# Reading the TusB site: what an antibody Fv needs in order to sit on it

The chemical problem here is a mixed surface. TusB, a small bacterial protein involved in tRNA sulfur modification, offers a strand with C70, C71 and I72, where the exposed backbone wants hydrogen-bonding partners and the side chains want greasy ones. Beside it are polar loops: G46, K47 and N48 on one side, N67 and D68 on another. Acidic D73 and D79 lie further along. A binder has to satisfy strand, loops and charge together.

The target is TusB from Vibrio (the sequence may be one domain of it): MLHIIQSQQAIKKALFYIVSSDTILLIEDGVYCASQNHEFYQMVSGKNVFALAEDIDARGLRPYTGNDICCIDYSGFVDLTAKNIASMTWV

The binder is an antibody Fv, and its starting sequence is: VH: EVQLVESGGGLVQPGGSLRLSCAASGFDFSDDYMNWVRQAPGKGLEWVANIGTNGDQTYYVDSVRGRFTISRDNAKNSLYLQMNSLRAEDTAVYYCAREGWYSGVYPPNTFAYWGQGTLVTVSS VL: DIQMTQSPSTLSASVGDRVTITCRASQSVGKVLAWYQQKPRKAPKLLIYKASFLLSGVPSRFSGSGSGTEFTLTISSLQPDDFATYYCQQQYNNLLTFGGGTKVEIK

Predicted starting complex, target first:
């Protein structure tokens, strides 16, 4: 399953429903969780985590993004949603 | 289309020097981390060096530190490896490898694009 | 540095066989591990990143799994094009390390 995290606080609720095989996509303010310096980084570290590059770049987060976070562009976003049978967006 | 073409390999004596070049095309060279990876004949892959997008961050495998210098010229879309104090164990095919975007994904510390390699032989 | 150990070093198989290659890291790398295929006198080809994600254009018979220190590459039904040497590579830190390779040969 694909979990789309649209805000940094949304990860707290989503964690109750995320299993180890699920994929996490961070978008909008959710990309703050990708920063190694953010308090919520440990909630996503070690999971199947992607972040939308446009949202990372808009917030200046590129230098702080963990090596375990894989950036994608909009074409990668489309491909990721197409590969998953189900998705859920957390606001 | 992404292309990476290495050159400058050849036969050199121990203690000698050699400069490898990698000509890049088909992408914005200044946006990507560039690497040298080598493979001794009949052996496995060994990462050698990495350089950041503007040339200010460099990393080396311990065996070449102080002897090899990675550099880039973004205006010429070129990557270089200056190899000094060459040893027999430096004999290998040297690959230019790109860490960058592939089909909408940026997988960190991986290489979707490689050159064909250039052979360096260090022998008396 | 993170040491990467592959097993087996050589594997003999027939077309149609299920093939499994193992990679072990000397310390946890989470899920940040890549797999490459290399044919003689050719550059390596990236197959898998983040342990289990296939690069676009890689056949679906390839799959990867694992986390922490233990990883596997599986070919569900070996094809003639798959006889090659396979390398794992940790993506975890900036001092990149490869496994020693696994050569898959015709039985």
């Amino acid at each position: 399953m694909l979990h789309i995290i649209q805000s940094q606080q949304a990860i707290k609720k989503a964690l109750f429903y995320i299993v180890s095989s699920d994929t996490i996509l961070l978008i909008e303010d959710g990309v703050y969780c990708a920063s190694q310096n953010h308090e919520f980084y440990q909630m996503v570290s070690g999971k199947n985590v992607f972040a939308l590059a446009e949202d990372i770049d808009a917030r200046g987060l590129r230098p702080y993004t963990g090596n375990d976070i894989c950036c994608i562009d909009y074409s990668g976003f489309v491909d990721l949603t197409a590969k998953n049978i189900a998705s859920m967006t957390w606001v | 289309e992404v292309q990476l073409v290495e050159s400058g390999g050849g036969l050199v004596q121990p203690g000698g020097s050699l400069r490898l070049s990698c000509a890049a095309s088909g992408f914005d060279f200044s946006d990507d981390y560039m690497n040298w990876v080598r493979q001794a004949p009949g052996k496995g892959l060994e990462w050698v060096a990495n350089i950041g997008t503007n040339g200010d961050q460099t990393y080396y495998v311990d065996s070449v530190r102080g002897r090899f210098t990675i550099s880039r010229d973004n205006a010429k879309n070129s990557l270089y490896l200056q190899m000094n104090s060459l040893r027999a164990e430096d004999t290998a095919v040297y690959y230019c490898a790109r860490e960058g975007w592939y089909s909408g994904v940026y997988p960190p510390n991986t290489f979707a694009y490689w050159g064909q390699g250039t052979l360096v032989t260090v022998s008396s | 540095d993170i040491q990467m150990t592959q097993s087996p070093s050589t594997l003999s198989a027939s077309v149609g066989d299920r093939v499994t290659i193992t990679c072990r890291a000397s310390q946890s790398v989470g899920k940040v591990l890549a797999w490459y295929q290399q044919k003689p006198r050719k550059a390596p080809k990236l197959l898998i990143y983040k342990a289990s994600f296939l690069l676009s254009g890689v056949p679906s018979r390839f799959s990867g799994s694992g986390s922490g220190t233990e990883f596997t590459l599986t070919i569900s039904s070996l094809q003639p094009d798959d006889f090659a040497t396979y390398y794992c590579q940790q993506q975890y830190n900036n001092l990149l390390t490869f496994g020693g390779g696994t050569k898959v040969e015709i039985k």

Structures and outcomes alike are computed, with each variant judged in silico by how a model rates its interface; nothing here is measured. HC and LC mark the binder's heavy and light chains, numbered sequentially along each chain. Residues without a chain label belong to TusB. Each step is compared with the current lead.

## CDR-H3 and CDR-L1 around N48, C70 and D68

Step 1 pairs HC P107Y with LC K31R. HC P107, in CDR-H3, only grazes C70. LC K31, in CDR-L1, hydrogen-bonds through its side chain to the backbone of S20 and lies against N48. Predicted affinity for the HC P107Y + LC K31R variant goes down, by a wide margin, so the lead stays. The model can't place either new side chain reliably, so contacts don't explain the drop. Tyrosine's extra bulk is one possible reason, but the pair can't be separated here.

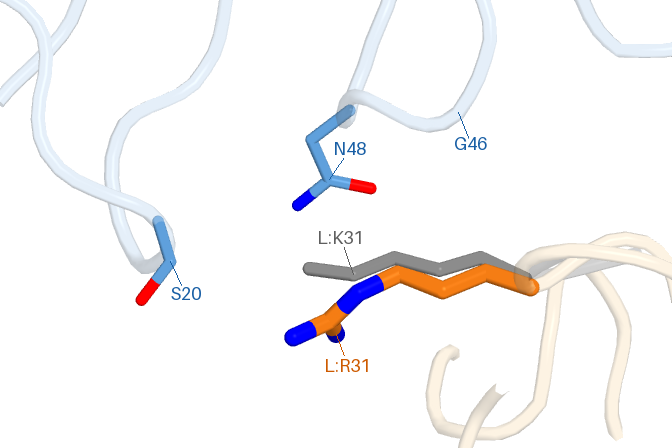
LC K31R with target residues S20, G46 and N48; the old side chain is gray, the new one orange and the target blue. The close-ups each come from a single predicted structure, whose polar contacts are dashed; the text follows the consensus of the predictions, so the two can differ.

Step 2 is a single substitution in CDR-H3, HC Y102R. The tyrosine has no lasting contact with the target in the model. Model annotation for HC Y102R: strongly affinity-reducing. The current lead is kept. The arginine has no dependable modelled position. Swapping an aromatic ring for a flexible positive charge may unsettle the loop itself, though that is only an inference.

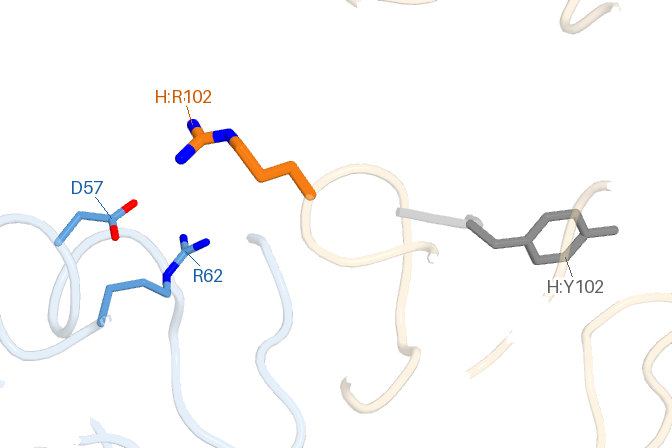
HC Y102R, the variant laid onto the earlier design's pose, with target residues D57 and R62.

Step 3 combines HC Y33N in CDR-H1 with LC V32N in CDR-L1. HC Y33 makes no steady contact, while LC V32 rests against D68. If I had to sum up HC Y33N + LC V32N in a word, it'd be better, as predicted. Both substitutions carry forward into a new lead. HC N33 still makes no steady contact, and LC N32 touches G46 and D68 only lightly. Nearby, LC K31 now also lies along K47, while the LC Y92 backbone gives up its hydrogen bond to N67. A polar amide may suit acidic D68 better than valine does, but the two changes share the credit.

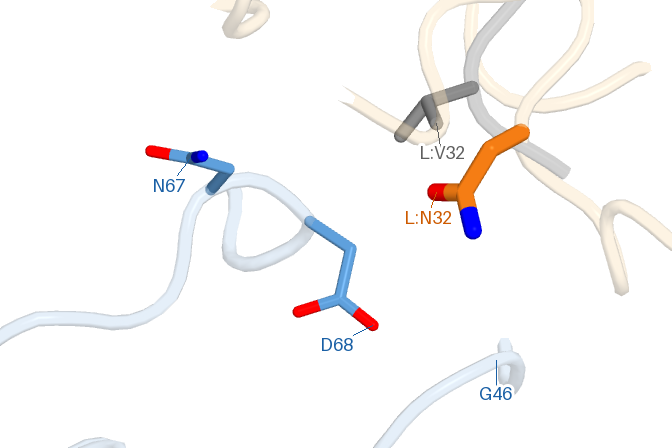
LC V32N with target residues G46, N67 and D68.

## The C70 to I72 strand and the light-chain lysines

Step 4 makes three changes: HC V105G, HC P107Y and LC Y92F. HC V105 covers I72, HC P107 brushes C70, and LC Y92, in CDR-L3, brushes N67. The combined HC V105G + HC P107Y + LC Y92F change seems to hurt badly in the prediction, and the lead is unchanged. None of the three replacements is placed reliably. Glycine has no side chain to cover hydrophobic I72, which probably contributes, but the blame can't be divided.

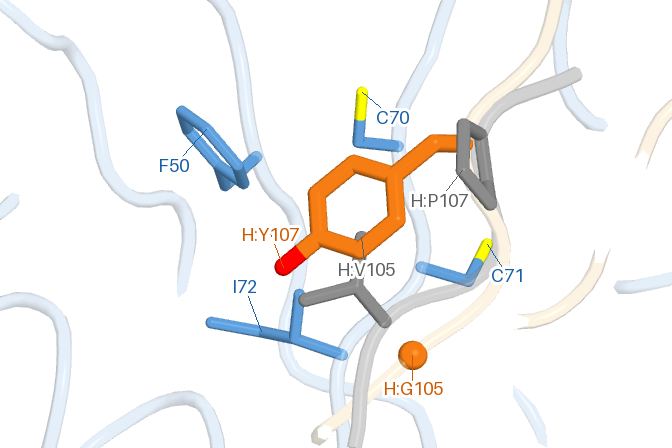
HC V105G and HC P107Y with target residues F50, C70, C71 and I72.

Step 5 tries LC K31Q with LC K50E. LC K31 bonds through its side chain to the S20 backbone, pairs backbone to backbone with G46, and lies against K47 and N48. LC K50, in CDR-L2, reaches the backbones of K47 and D68 with its side chain and covers C70. Predicted affinity for the LC K31Q + LC K50E variant goes down sharply, so neither change is kept. The new contacts can't be read with any confidence. Two positive charges are gone, and the new glutamate would sit close to acidic D68, so repulsion is a plausible cause.

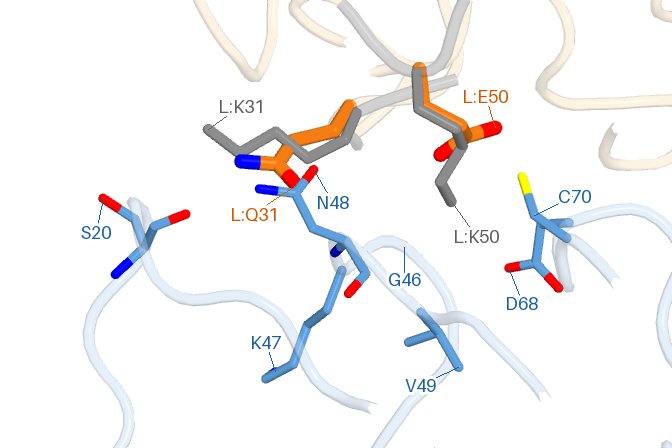
LC K31Q and LC K50E, the variant laid onto the earlier design's pose, with target residues S20, G46, K47, N48, V49, D68 and C70.

Step 6 pairs HC P107Y with LC K50R. The old residues are as before: HC P107 grazing C70, and LC K50 bonded to the K47 and D68 backbones while covering C70. Model annotation for HC P107Y + LC K50R: strongly affinity-reducing. The lead holds. Neither new side chain has a trustworthy position. Arginine keeps the positive charge, so lost charge can't be the reason; added size at either position might be.

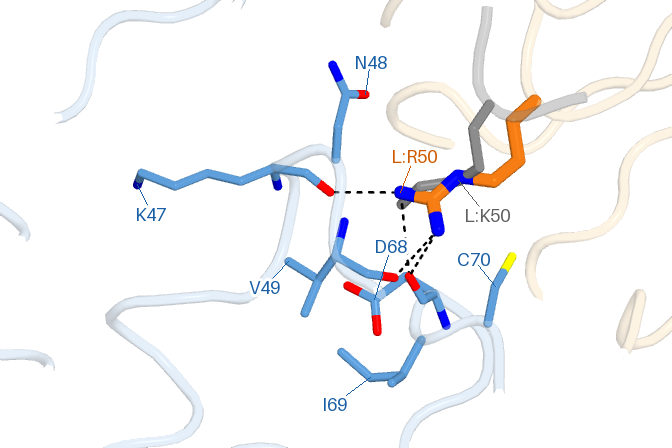
LC K50R with target residues K47, N48, V49, D68, I69 and C70.

Step 7 puts HC P107Y together with LC N32T. HC P107 still only skims C70, and LC N32 lightly touches G46 and D68. If I had to sum up HC P107Y + LC N32T in a word, it'd be worse, and by a lot in the model's view. The lead remains. This time the contacts are visible: HC Y107 skims C70 just as proline did, LC T32 settles against D68, and the LC Y92 backbone bonds to N67. Against that, HC W101 loses C71, and LC K31 loses both S20 and K47. Those losses fit the drop, perhaps because the larger tyrosine disturbs its surroundings.

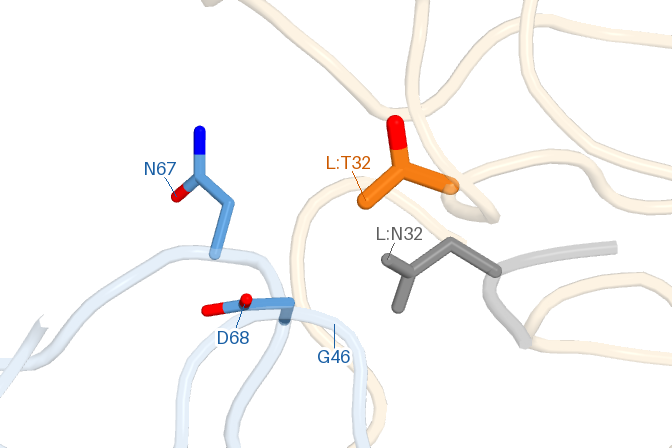
LC N32T with target residues G46, N67 and D68.

## CDR-L1 and CDR-L2 along the G46 to N48 loop

Step 8 tests HC N33Y, which restores the starting tyrosine, with LC N32S. HC N33 has no steady contact, and LC N32 touches G46 and D68 lightly. The HC N33Y + LC N32S change seems to do essentially nothing to predicted binding, and the lead is left as it was. HC Y33 again finds no steady partner, LC S32 grazes only D68, and LC K31 drops its bond to S20. Serine is also small and polar, which may be why it substitutes so easily.

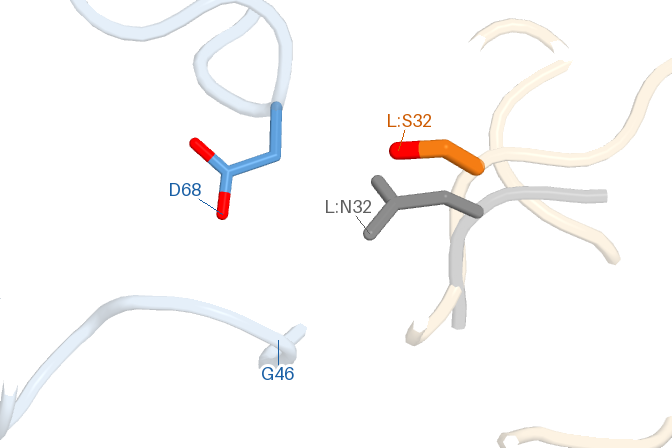
LC N32S with target residues G46 and D68.

Step 9 brings HC D31S in CDR-H1 together with LC V29I and LC G30N in CDR-L1. HC D31 and LC V29 make no steady contact, and LC G30 just meets G46. Predicted affinity for the HC D31S + LC V29I + LC G30N variant goes up, and all three changes enter the new lead. LC N30 now sits against G46 and hydrogen-bonds to D68, as does LC N32. LC K50 trades the K47 backbone for that of N67, and the LC Y92 backbone bonds to N67 again. HC P108 loses N67, and LC K31 loses S20. A polar side chain where glycine had none plausibly helps with D68, though the three changes arrive together.

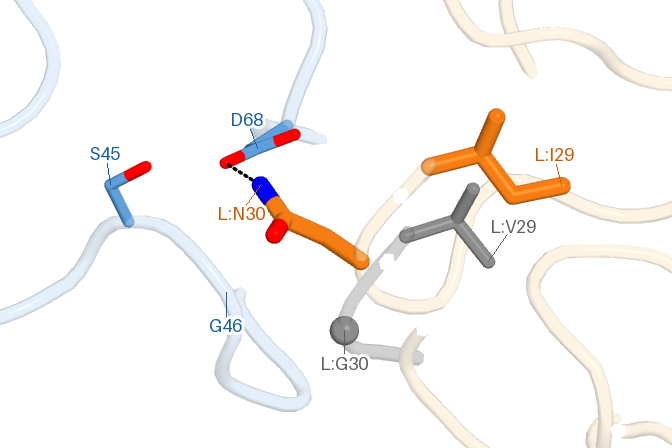
LC V29I and LC G30N with target residues S45, G46 and D68.

Step 10 is LC K31R alone. In the current lead, LC K31 lies against K47 and N48. Model annotation for LC K31R: affinity-neutral. The lysine stays. LC R31 keeps both neighbors and adds side-chain hydrogen bonds to N48 and to the backbones of S20 and G46. The preserved positive charge fits a neutral result, but the contacts don't explain why the extra bonds bring no predicted gain.

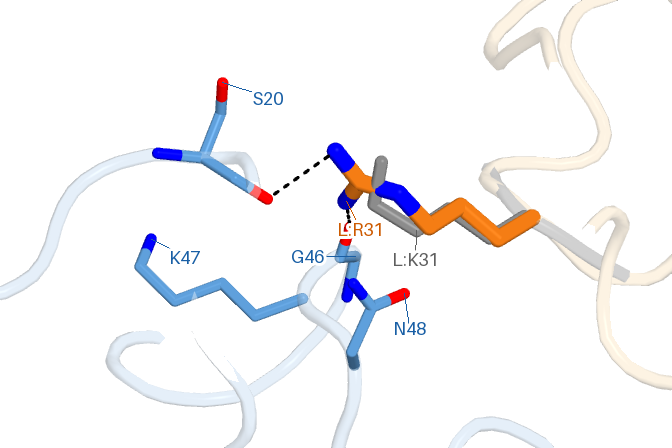
LC K31R with target residues S20, G46, K47 and N48.

Step 11 joins LC N30S to LC F53T. LC N30 sits against G46 and bonds to D68; LC F53, in CDR-L2, covers N48 and F50. If I had to sum up LC N30S + LC F53T in a word, it'd be worse, far worse by prediction. The lead stands. LC S30 keeps G46 but not D68, and LC T53 only skims N48. LC N32 also loses D68, LC K50 loses the N67 backbone, and LC K31 exchanges N48 for S20. Threonine can't replace an aromatic ring against F50, a likely part of the loss, but the serine may share it.

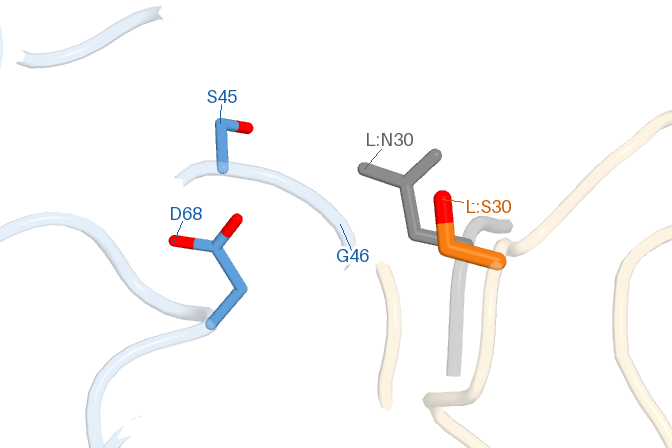
LC N30S with target residues S45, G46 and D68.

## From N67 across to D79

Step 12 is a single substitution in CDR-H3, HC P108Q. The proline lies against C70. The HC P108Q change seems to help in the prediction, and it joins the lead. The glutamine side chain hydrogen-bonds to the N67 backbone. LC K50 takes up contact with C70 while letting go of the D68 backbone, and LC F53 reaches T23. The likely reason is polarity: glutamine's side chain can hydrogen-bond, and proline's can't.

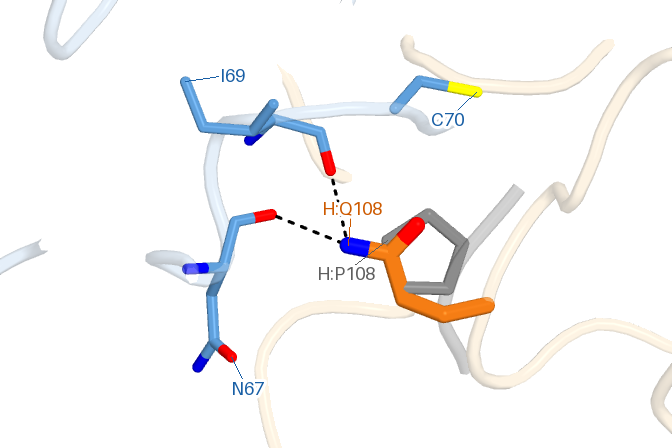
HC P108Q with target residues N67, I69 and C70.

Step 13 is LC K31V. The lysine lies along K47 and N48. Predicted affinity for the LC K31V variant goes down a long way, so lysine remains. LC V31 hardly meets either residue, and both LC N30 and LC N32 lose their hold on D68. HC Q108 settling against N67 and LC K50 regaining the D68 backbone don't compensate. Valine is shorter and uncharged, which probably matters on this polar loop.

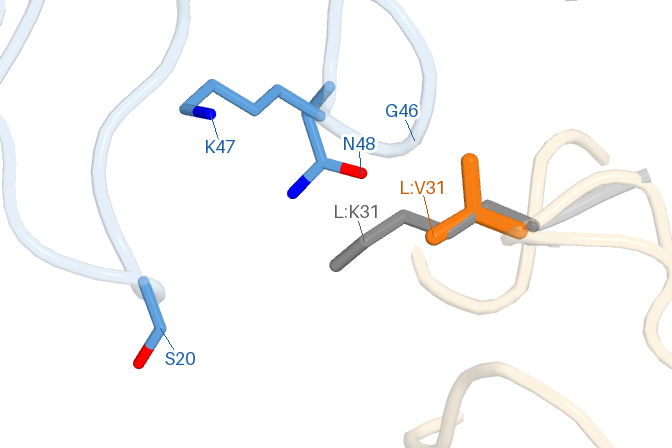
LC K31V with target residues S20, G46, K47 and N48.

Step 14 pairs HC S103K in CDR-H3 with LC N30H. HC S103 lightly touches S75 and D79; LC N30 lies against G46 and D68 and bonds to D68. Model annotation for HC S103K + LC N30H: affinity-enhancing. Both changes go into the new lead. The listed contacts are the same as before at both positions, so they don't explain the gain. A positive charge near D79 is a reasonable guess, but histidine could equally be responsible.

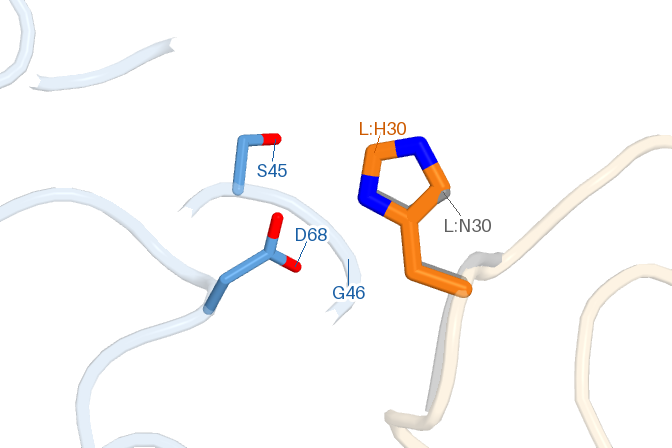
LC N30H with target residues S45, G46 and D68.

Step 15 combines HC Y106F with LC Y92Q. HC Y106 pairs backbone to backbone with C71, and the LC Y92 backbone bonds to N67. If I had to sum up HC Y106F + LC Y92Q in a word, it'd be worse, with a large predicted drop. The lead is untouched. Both backbone bonds survive, so the contacts don't account for it. Glutamine's loss of the aromatic ring is one suspect, but this pair can't settle the matter.

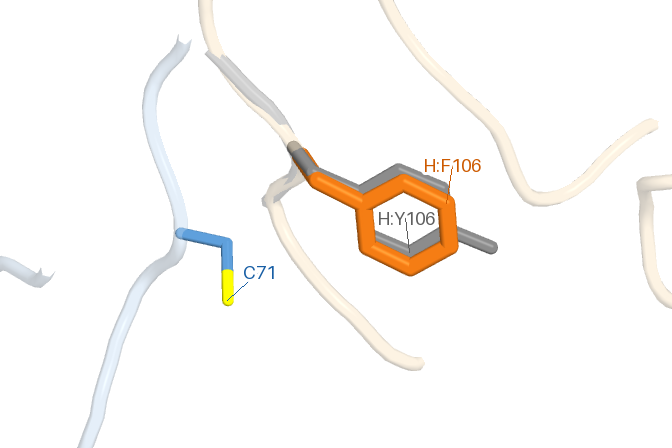
HC Y106F with target residue C71.

## LC K50 and the CDR-H3 backbone

Step 16 tests LC K50R by itself. The lysine side chain bonds to the N67 backbone and covers C70. The LC K50R change seems to hurt predicted binding, plainly though not drastically, and lysine is retained. LC R50 turns to D68, forming a salt bridge, and bonds to the backbones of K47 and D68, but it gives up N67 and C70. The larger arginine probably fits less well here, and the salt bridge doesn't make up for it.

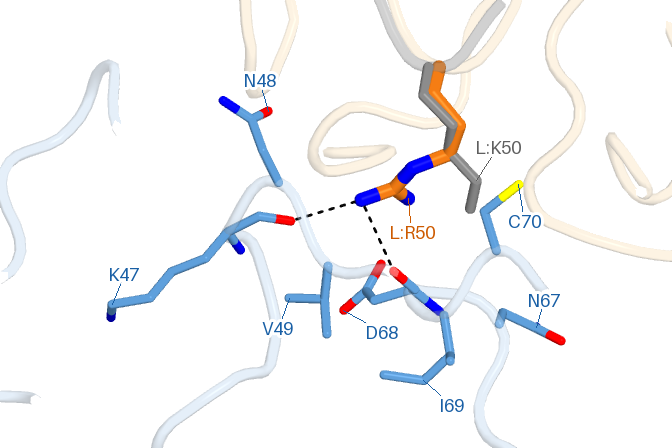
LC K50R with target residues K47, N48, V49, N67, D68, I69 and C70.

Step 17 is HC G104F. The glycine pairs backbone to backbone with D73. Predicted affinity for the HC G104F variant goes down, again by a wide margin, and glycine stays. HC F104 keeps the D73 pairing, adds one with G76 and lies against S75. More contact with a worse outcome suggests that the bulky ring strains a tight spot.

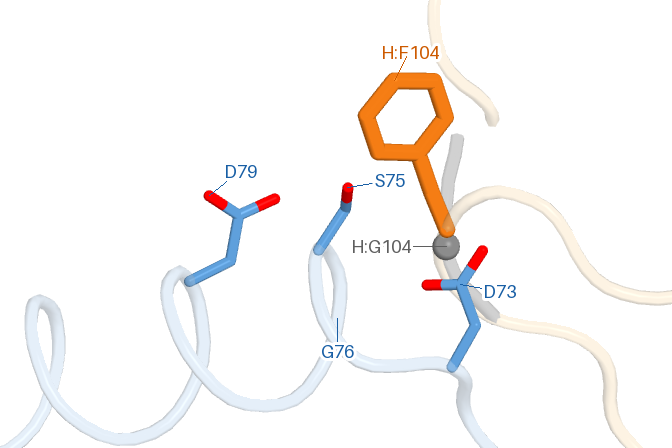
HC G104F with target residues D73, S75, G76 and D79.

Step 18 is HC Y106W. The tyrosine's listed contact is its backbone pairing with C71. Model annotation for HC Y106W: affinity-neutral. The lead keeps its tyrosine. HC W106 preserves the same pairing, which fits a contact made by backbone rather than side chain, and the residue remains a large aromatic.

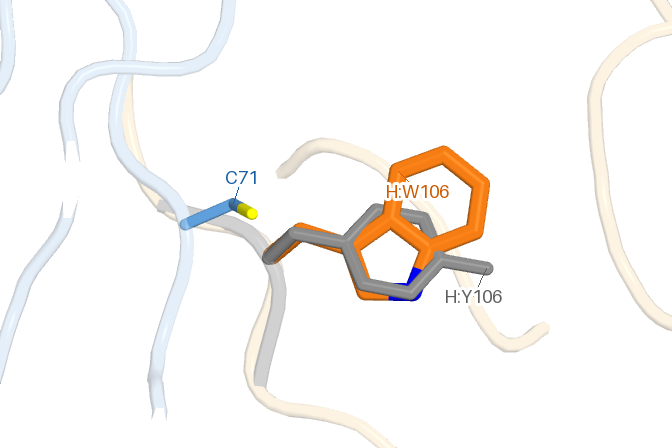
HC Y106W with target residue C71.

The overall best is therefore the lead formed at step 14, predicted to be far better than the start. It carries HC D31S, HC Y33N, HC S103K and HC P108Q, with LC V29I, LC G30H and LC V32N.

Final design: VH: EVQLVESGGGLVQPGGSLRLSCAASGFDFSSDNMNWVRQAPGKGLEWVANIGTNGDQTYYVDSVRGRFTISRDNAKNSLYLQMNSLRAEDTAVYYCAREGWYKGVYPQNTFAYWGQGTLVTVSS VL: DIQMTQSPSTLSASVGDRVTITCRASQSIHKNLAWYQQKPRKAPKLLIYKASFLLSGVPSRFSGSGSGTEFTLTISSLQPDDFATYYCQQQYNNLLTFGGGTKVEIK

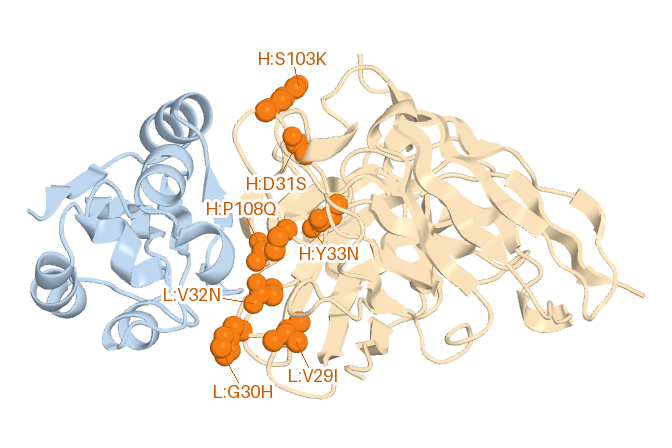
The whole final complex, with the target pale blue, the binder pale orange and the side chains that differ from the start as orange spheres.

## What this face of TusB wants from a binder

The predictions favor a CDR-H3 that lines up with the strand. HC W101 covers A53, C71, I72 and D73, HC V105 covers I72, and the backbones of HC G104 and HC Y106 pair with D73 and C71. Position HC 104 favors glycine over a bulky ring. HC 106 accepts tyrosine or tryptophan; phenylalanine was tried only alongside LC Y92Q, so its own effect is open. HC 102 favors tyrosine over arginine despite lacking a steady contact. HC P107Y is best avoided, since every combination containing it falls far behind, though it was never tested alone. At HC 108, polar glutamine is favored over proline, although its bond to N67 is not among the final design's confident contacts.

On the light chain, LC 31 wants a long, positive side chain beside K47 and N48: lysine and arginine come out level, and valine is far worse. LC 50 favors lysine over arginine, and glutamate near D68 looks risky, though it was only tried with LC K31Q. LC 30 and LC 32 appear to want polar groups facing D68, with histidine or asparagine at the first and asparagine or serine at the second, but those results all come from combined changes. LC F53 is worth keeping as an aromatic against N48 and F50, with the same caution.

The broader lesson is that adding contacts is not enough. LC K31R, LC K50R and HC G104F all gain some without any predicted benefit, so size and fit deserve as much attention as charge.